User: The target is a 2Fe-2S Rieske-type ferredoxin from Methanocella, and the binder is an antibody Fv.

Target: MVYTKVAKTADIQPGTIKGFVIDGKKIAVANVDGQFFSIEDSCPHQKQPLSQGMMMGNVVMCLYHGYRVDLTTGESLNTANERVKTYPAKVEGDDILIDV

Starting design: VH: QVQLLESGGKLVKPGGSLRLSCAASGFTLDVFAMIWIRQAPGKGLEWISYILILSGYTIYADSLMGRFTISRDNAKNSLYLQMNSLRTEDTAVYYCAREGFSRIGNQKYLTGLDHWGQGTLVTVSS VL: DIVMTQSPLSLPVTPGEPASISCRSSQSFRVSKDEYLLEWYLQKPGQSPQLLIYLNSKRASGVPDRFSGSGSGTDFTLKISRVEAEDAGVYYCMQSYSYPYTFGGGTKVEIK

Where is the site?

Model: It covers target strands bearing M54, M56, M61 and R68, plus loops around P14, N58, L63–H65 and L77. Every structure and binding effect here is a model's prediction, not a measurement. Numbering is sequential along each chain; binder residues carry VH or VL, and all others are the target's.

User: What does VH Y57→L/VL Y97→F do?

Model: VH Y57 rests on H65; VL Y97 touches L77 and hydrogen-bonds to R68 through its backbone. Predicted affinity decreases. No reliable pose emerges, so the responsible replacement is unclear.

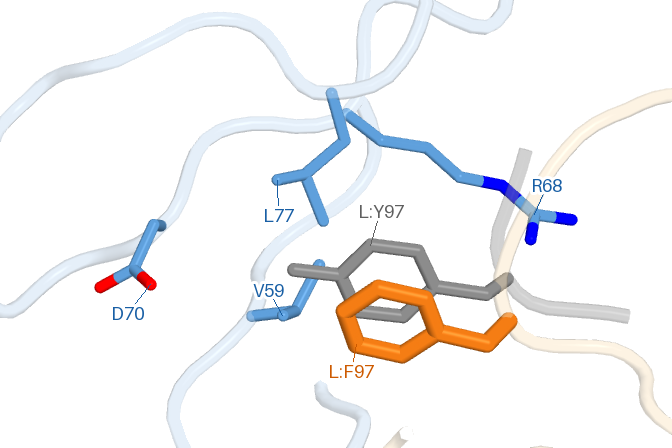
VL Y97→F near target R68 and L77, with the old side chain gray, the new one orange and target residues blue. In every panel, a dashed line is a polar contact in that particular model; the text goes by what most predictions agree on, which may be fewer bonds.

User: And VH L52→T/VL Y97→F?

Model: VH L52 lies against L63, H65 and G66, and VL Y97 meets R68 and L77. Predicted binding is reduced. The placement is uncertain, but smaller, polar threonine may cover the target loop less well.

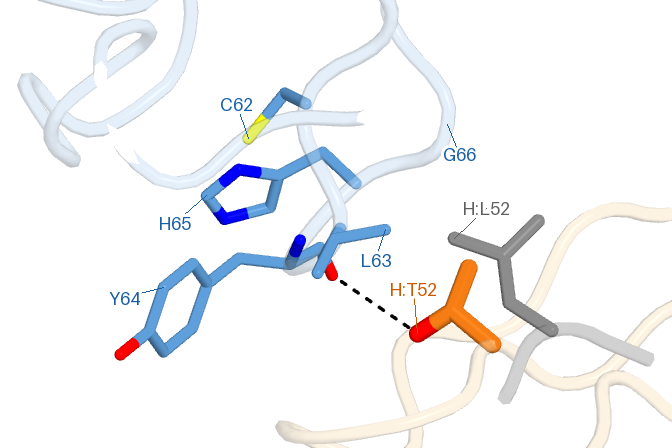
VH L52→T beside target L63, H65 and G66.

User: What about VH L52→G/VL V31→F?

Model: VH L52 covers that loop, while VL V31 touches M56, G57 and V59 and shares a backbone hydrogen bond with N58. Predicted affinity is far lower. With no dependable pose, lost packing from glycine and crowding by phenylalanine are only possibilities.

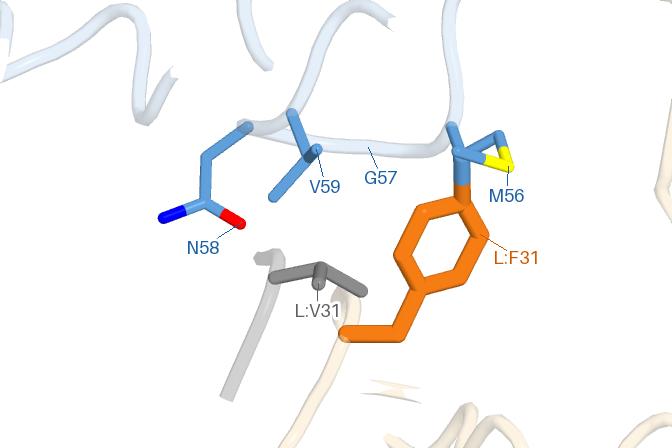
VL V31→F beside target M56 through V59.

User: How does VH S55→A/VL Y97→H fare?

Model: VH S55 hydrogen-bonds to the backbone of L63 and Y64; VL Y97 contacts R68 and L77. The mutant is predicted to be deleterious. Its contacts are unresolved, though alanine's lack of a hydroxyl could contribute.

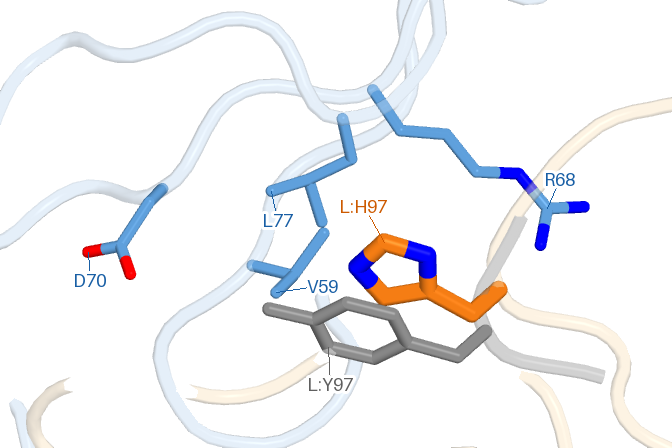
VL Y97→H near target R68 and L77.

User: What happens with VH Q107→Y/VH L110→M?

Model: VH Q107 touches T16 and bonds to the I17 backbone; VH L110 sits among M54, M56 and M61. Predicted binding is essentially unchanged, so the starting design remains the current lead. The tyrosine hydrogen-bonds to D33 and covers G15 and M55–G57, but the methionine only grazes the target. Gains and losses may cancel.

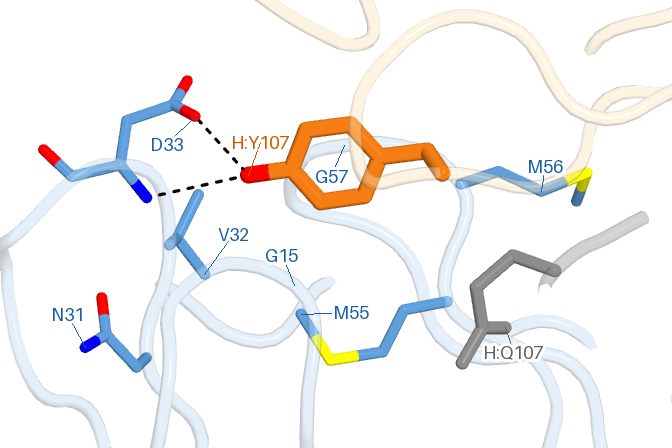
VH Q107→Y near target G15, D33 and M55, with the old binder laid onto the new pose.

User: And VH Y57→Q/VL Y97→V?

Model: These tyrosines lie on H65 and L77, respectively. Predicted affinity is lower. The model cannot place this mutant confidently; losing both rings may remove useful packing.

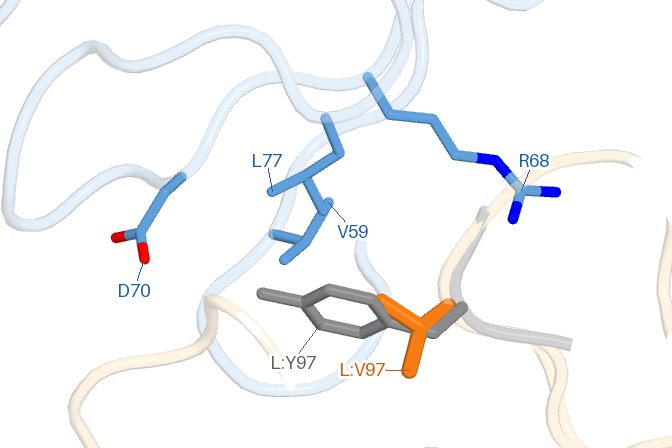
VL Y97→V near target R68 and L77.

User: What about VH I53→L/VL S98→V?

Model: VH I53 contacts M54, while VL S98 only brushes R68, L77 and N78. Predicted affinity increases, making this the current lead. The leucine reaches both M54 and L63, the valine settles on L77, and VH L52 adds Y64. Fuller hydrophobic contact probably helps, though neither replacement is tested alone.

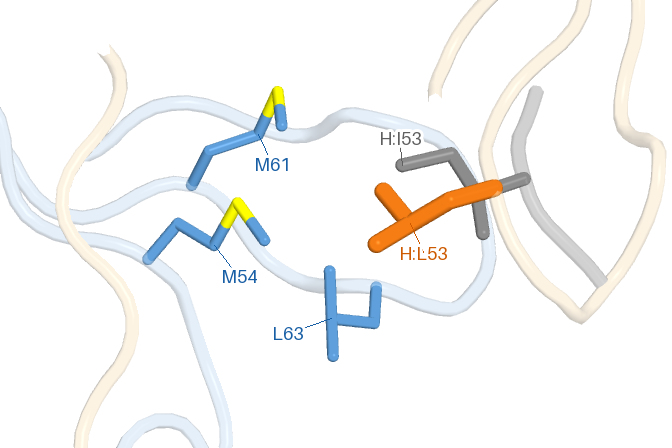
VH I53→L near target M54, M61 and L63.

User: What does VH L52→Y/VH G105→T do?

Model: VH L52 now touches M61 and L63–G66; VH G105 has no stable contact. Predicted binding is sharply reduced. No trustworthy pose results. Tyrosine may be too bulky, or threonine may restrict the CDR-H3 backbone.

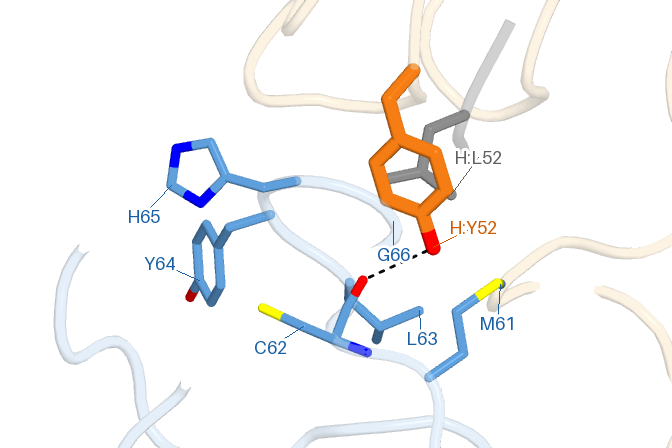
VH L52→Y beside target M61 through G66.

User: And VH Y109→L/VL V31→F?

Model: VH Y109 lies on M55 and M56 and bonds to the G57 backbone; VL V31 meets G57–V59. Predicted affinity decreases greatly. The pose is uncertain. Both mutants with this phenylalanine fare badly, suggesting a poor fit, but each carries another replacement.

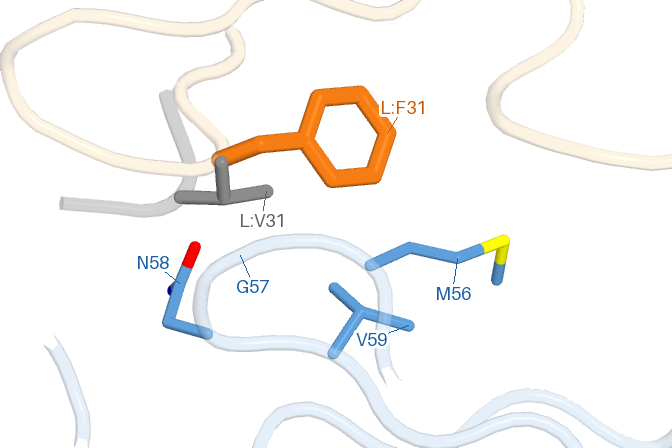
VL V31→F near target G57, N58 and V59.

User: How about VH L52→P/VH S55→D?

Model: Both original residues engage the loop around Y64, through packing and hydrogen bonds to its backbone. The pair is predicted to be strongly deleterious. No reliable structure shows why, but proline could distort CDR-H2, and aspartate cannot donate a hydrogen bond as serine does.

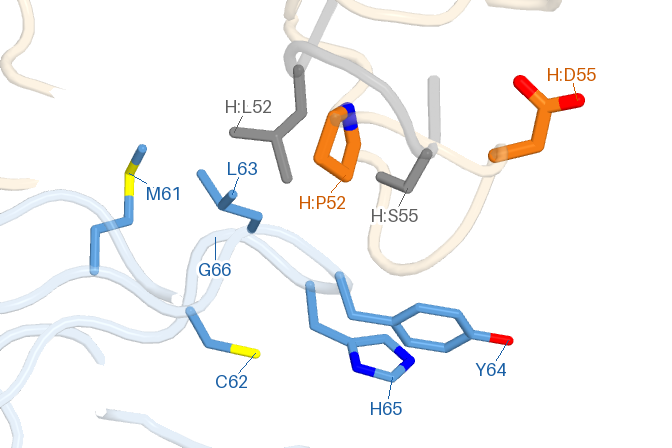
VH L52→P/VH S55→D beside target L63, Y64 and H65.

User: What about VH Y109→D/VL Y101→K?

Model: VH Y109 contacts M55–G57, and VL Y101 leans on and hydrogen-bonds to R68. Predicted affinity is much lower. The placement is unresolved; plausibly, aspartate suits the methionines poorly and lysine repels the arginine.

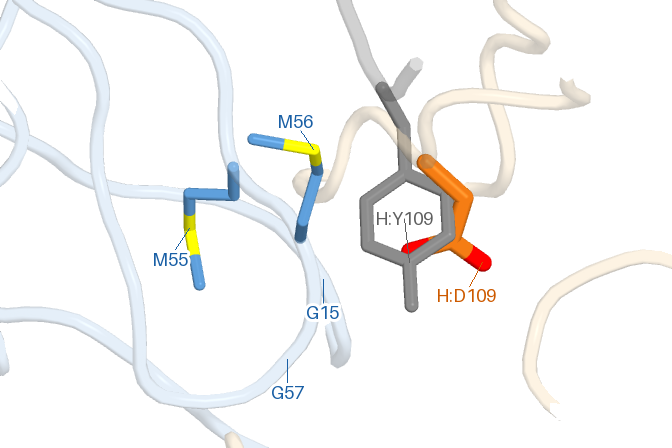
VH Y109→D near target M55, M56 and G57, with the mutant laid onto the earlier design's pose.

User: And VH L52→I/VL Y101→H?

Model: VH L52 spans M61 and L63–G66, while VL Y101 bonds to R68. Predicted binding is reduced. Isoleucine keeps L63, H65 and G66 but misses M61 and Y64, and histidine scarcely reaches R68. Altered branching and a lost hydrogen bond may both matter.

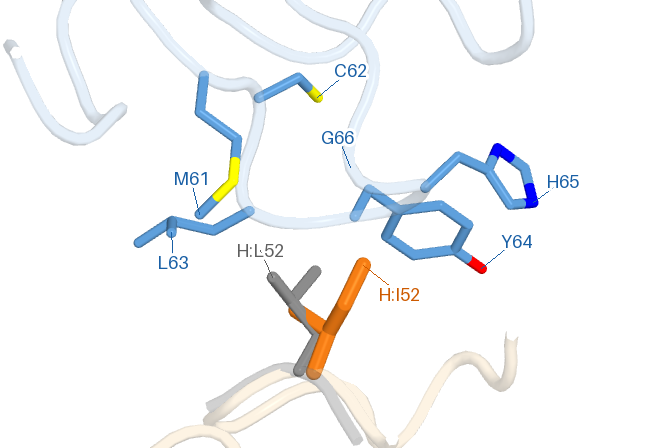
VH L52→I beside target M61 through G66.

User: What does VH S55→I/VL Y99→W do?

Model: VH S55 bonds to the L63 and Y64 backbone; VL Y99 bonds to R68 and touches N78. Predicted affinity decreases. Both new residues retain the packing but lose the hydrogen bonds, suggesting that bulk cannot substitute for those polar contacts.

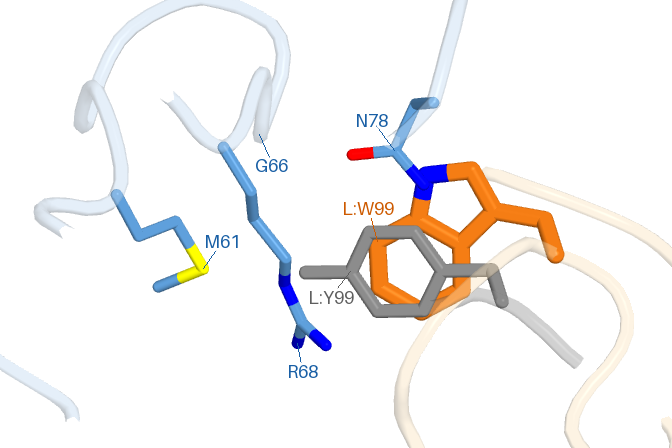
VL Y99→W near target R68 and N78.

User: How does VH Y109→W/VL V31→L fare?

Model: VH Y109 meets M55–G57, and VL V31 meets G57–V59. Predicted binding is improved, and this becomes the current lead. Tryptophan bonds to the G15 backbone and lies against G15, M55 and G57; leucine touches V59 and D70. VL K33 gains a hydrogen bond to Q35, although VL E35 approaches the like-charged D33. The new contacts may outweigh that repulsion.

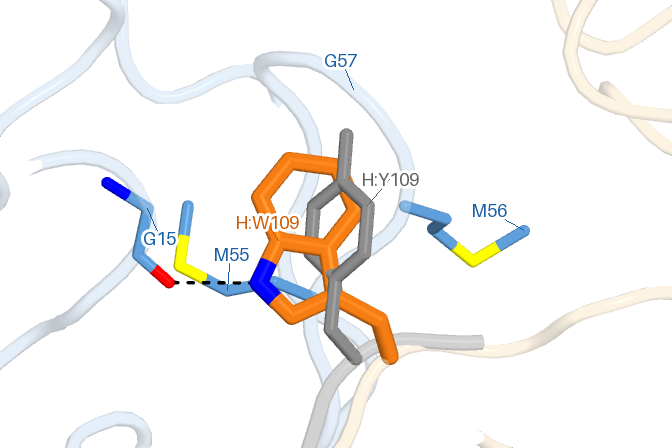
VH Y109→W near target G15, M55 and G57.

User: And VH L29→S/VH F32→L?

Model: Neither original CDR-H1 residue touches the target consistently. Predicted affinity is far higher, so this is now the current lead. VH L32 reaches M54, while VH S29 makes no steady contact. The pose shifts: VH L54 gains L63, and VH N106 touches T16 and bonds to the P14 backbone, while VH L52 loses M61 and G66 and VH L53 loses M54. The benefit may come from reseating the interface as a whole.

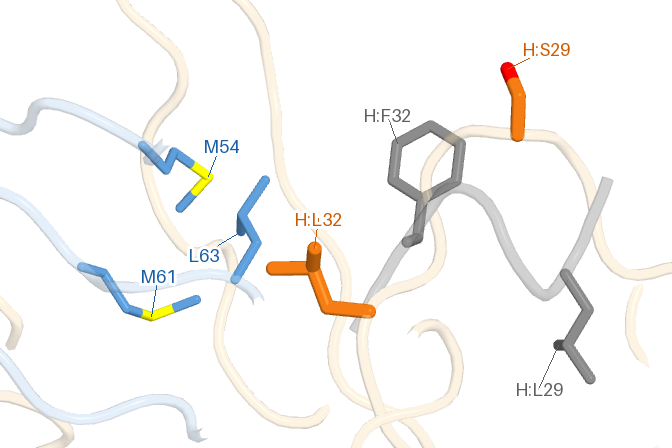
VH L29→S/VH F32→L with target M54, M61 and L63.

User: What about VH L110→Y/VL V98→Y?

Model: VH L110 nestles among M54, M56 and M61; VL V98 touches L77 and N78. The mutant is predicted to be strongly deleterious. The tyrosines keep only M56 and L77, respectively, and VH N106 and VH Q107 lose contacts. The larger rings may displace CDR-H3.

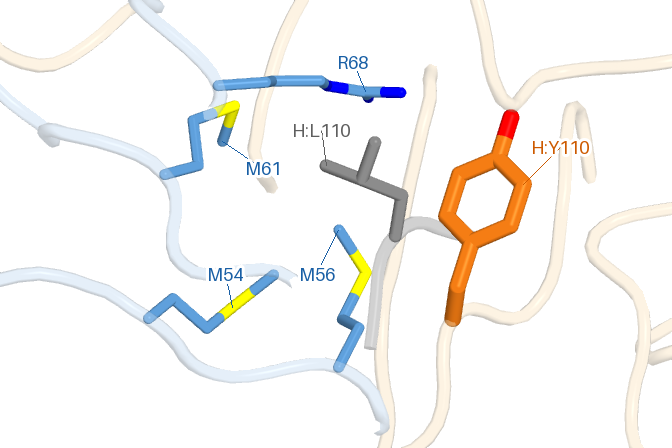
VH L110→Y near target M54, M56 and M61.

User: What happens with VH N106→G/VL Y99→N?

Model: VH N106 engages P14 and T16; VL Y99 covers G66, Y67 and N78 and bonds to R68 and N78. Predicted affinity is lower. Glycine makes no lasting contact, asparagine only skims R68 and N78, and VH Q107 leaves M55 and M56. Both replacements probably lack the necessary reach.

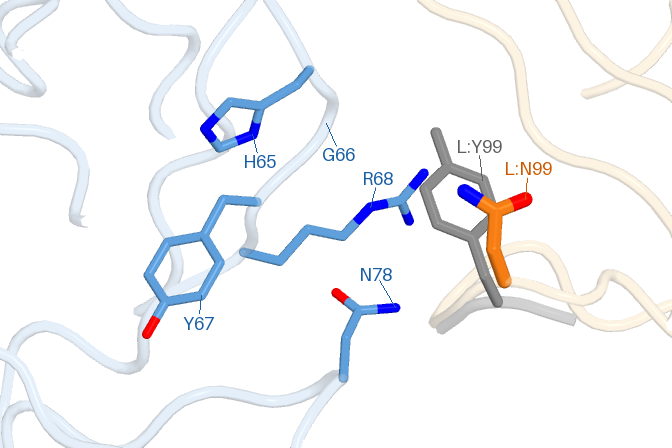
VL Y99→N near target G66, Y67, R68 and N78.

User: And VH L32→V/VL S96→N?

Model: VH L32 rests on M54, and VL S96 bonds to R68 through its backbone. The pair is predicted to be neutral, and the current lead stays. Valine merely brushes M61, while asparagine preserves the backbone bond. This suggests that VH L32's contact with M54 is dispensable.

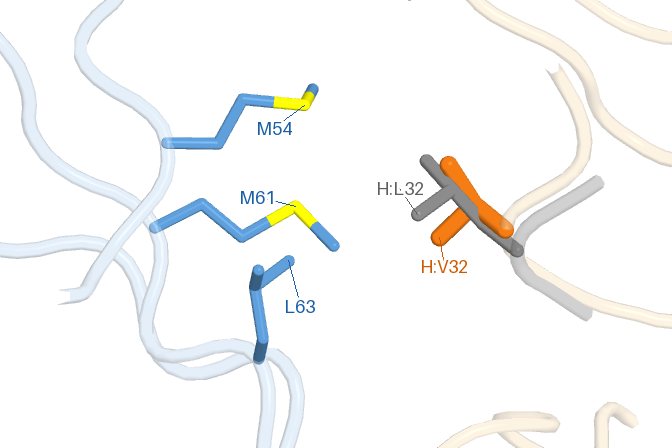
VH L32→V near target M54, M61 and L63.

User: Which design comes out best, and what does this target want?

Model: The best carries VH L29→S/VH F32→L/VH I53→L/VH Y109→W/VL V31→L/VL S98→V, with predicted affinity far above the starting design's.

Final design: VH: QVQLLESGGKLVKPGGSLRLSCAASGFTSDVLAMIWIRQAPGKGLEWISYILLLSGYTIYADSLMGRFTISRDNAKNSLYLQMNSLRTEDTAVYYCAREGFSRIGNQKWLTGLDHWGQGTLVTVSS VL: DIVMTQSPLSLPVTPGEPASISCRSSQSFRLSKDEYLLEWYLQKPGQSPQLLIYLNSKRASGVPDRFSGSGSGTDFTLKISRVEAEDAGVYYCMQSYVYPYTFGGGTKVEIK

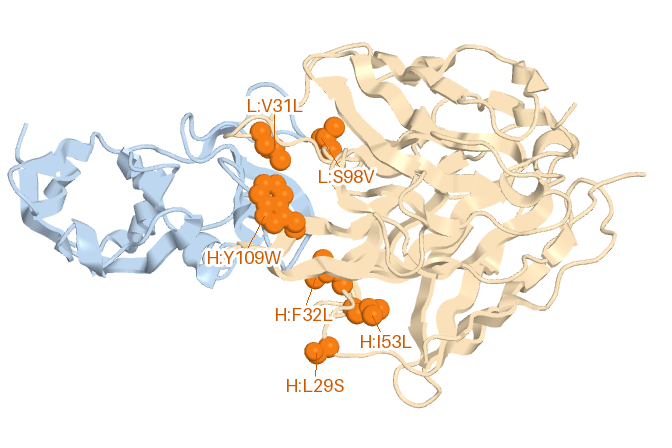
The whole final complex, with the target pale blue, the binder pale orange and side chains that differ from the start as orange spheres.

Because replacements come in pairs, preferences at single positions are inferences. The predictions favor fitted hydrophobic side chains over the target's methionine-rich strands: VH L110 among M54, M56 and M61, VH F101 on M54, VH W109 on M56 and G57, and VL L31 on V59. They also favor leucine or valine at VH 32, and valine at VL 98 against L77.

Around that patch, they favor VH L52, VH S55 and VH Y57 at the Y64–H65 loop, VH N106 bonding to P14, and tyrosines at VL 97, VL 99 and VL 101 around R68. They disfavor replacing VH L52, removing those hydrogen-bonding groups, adding charge at VH 109 or VL 101, and placing aromatic rings at VL 31 or at VH 110 together with VL 98.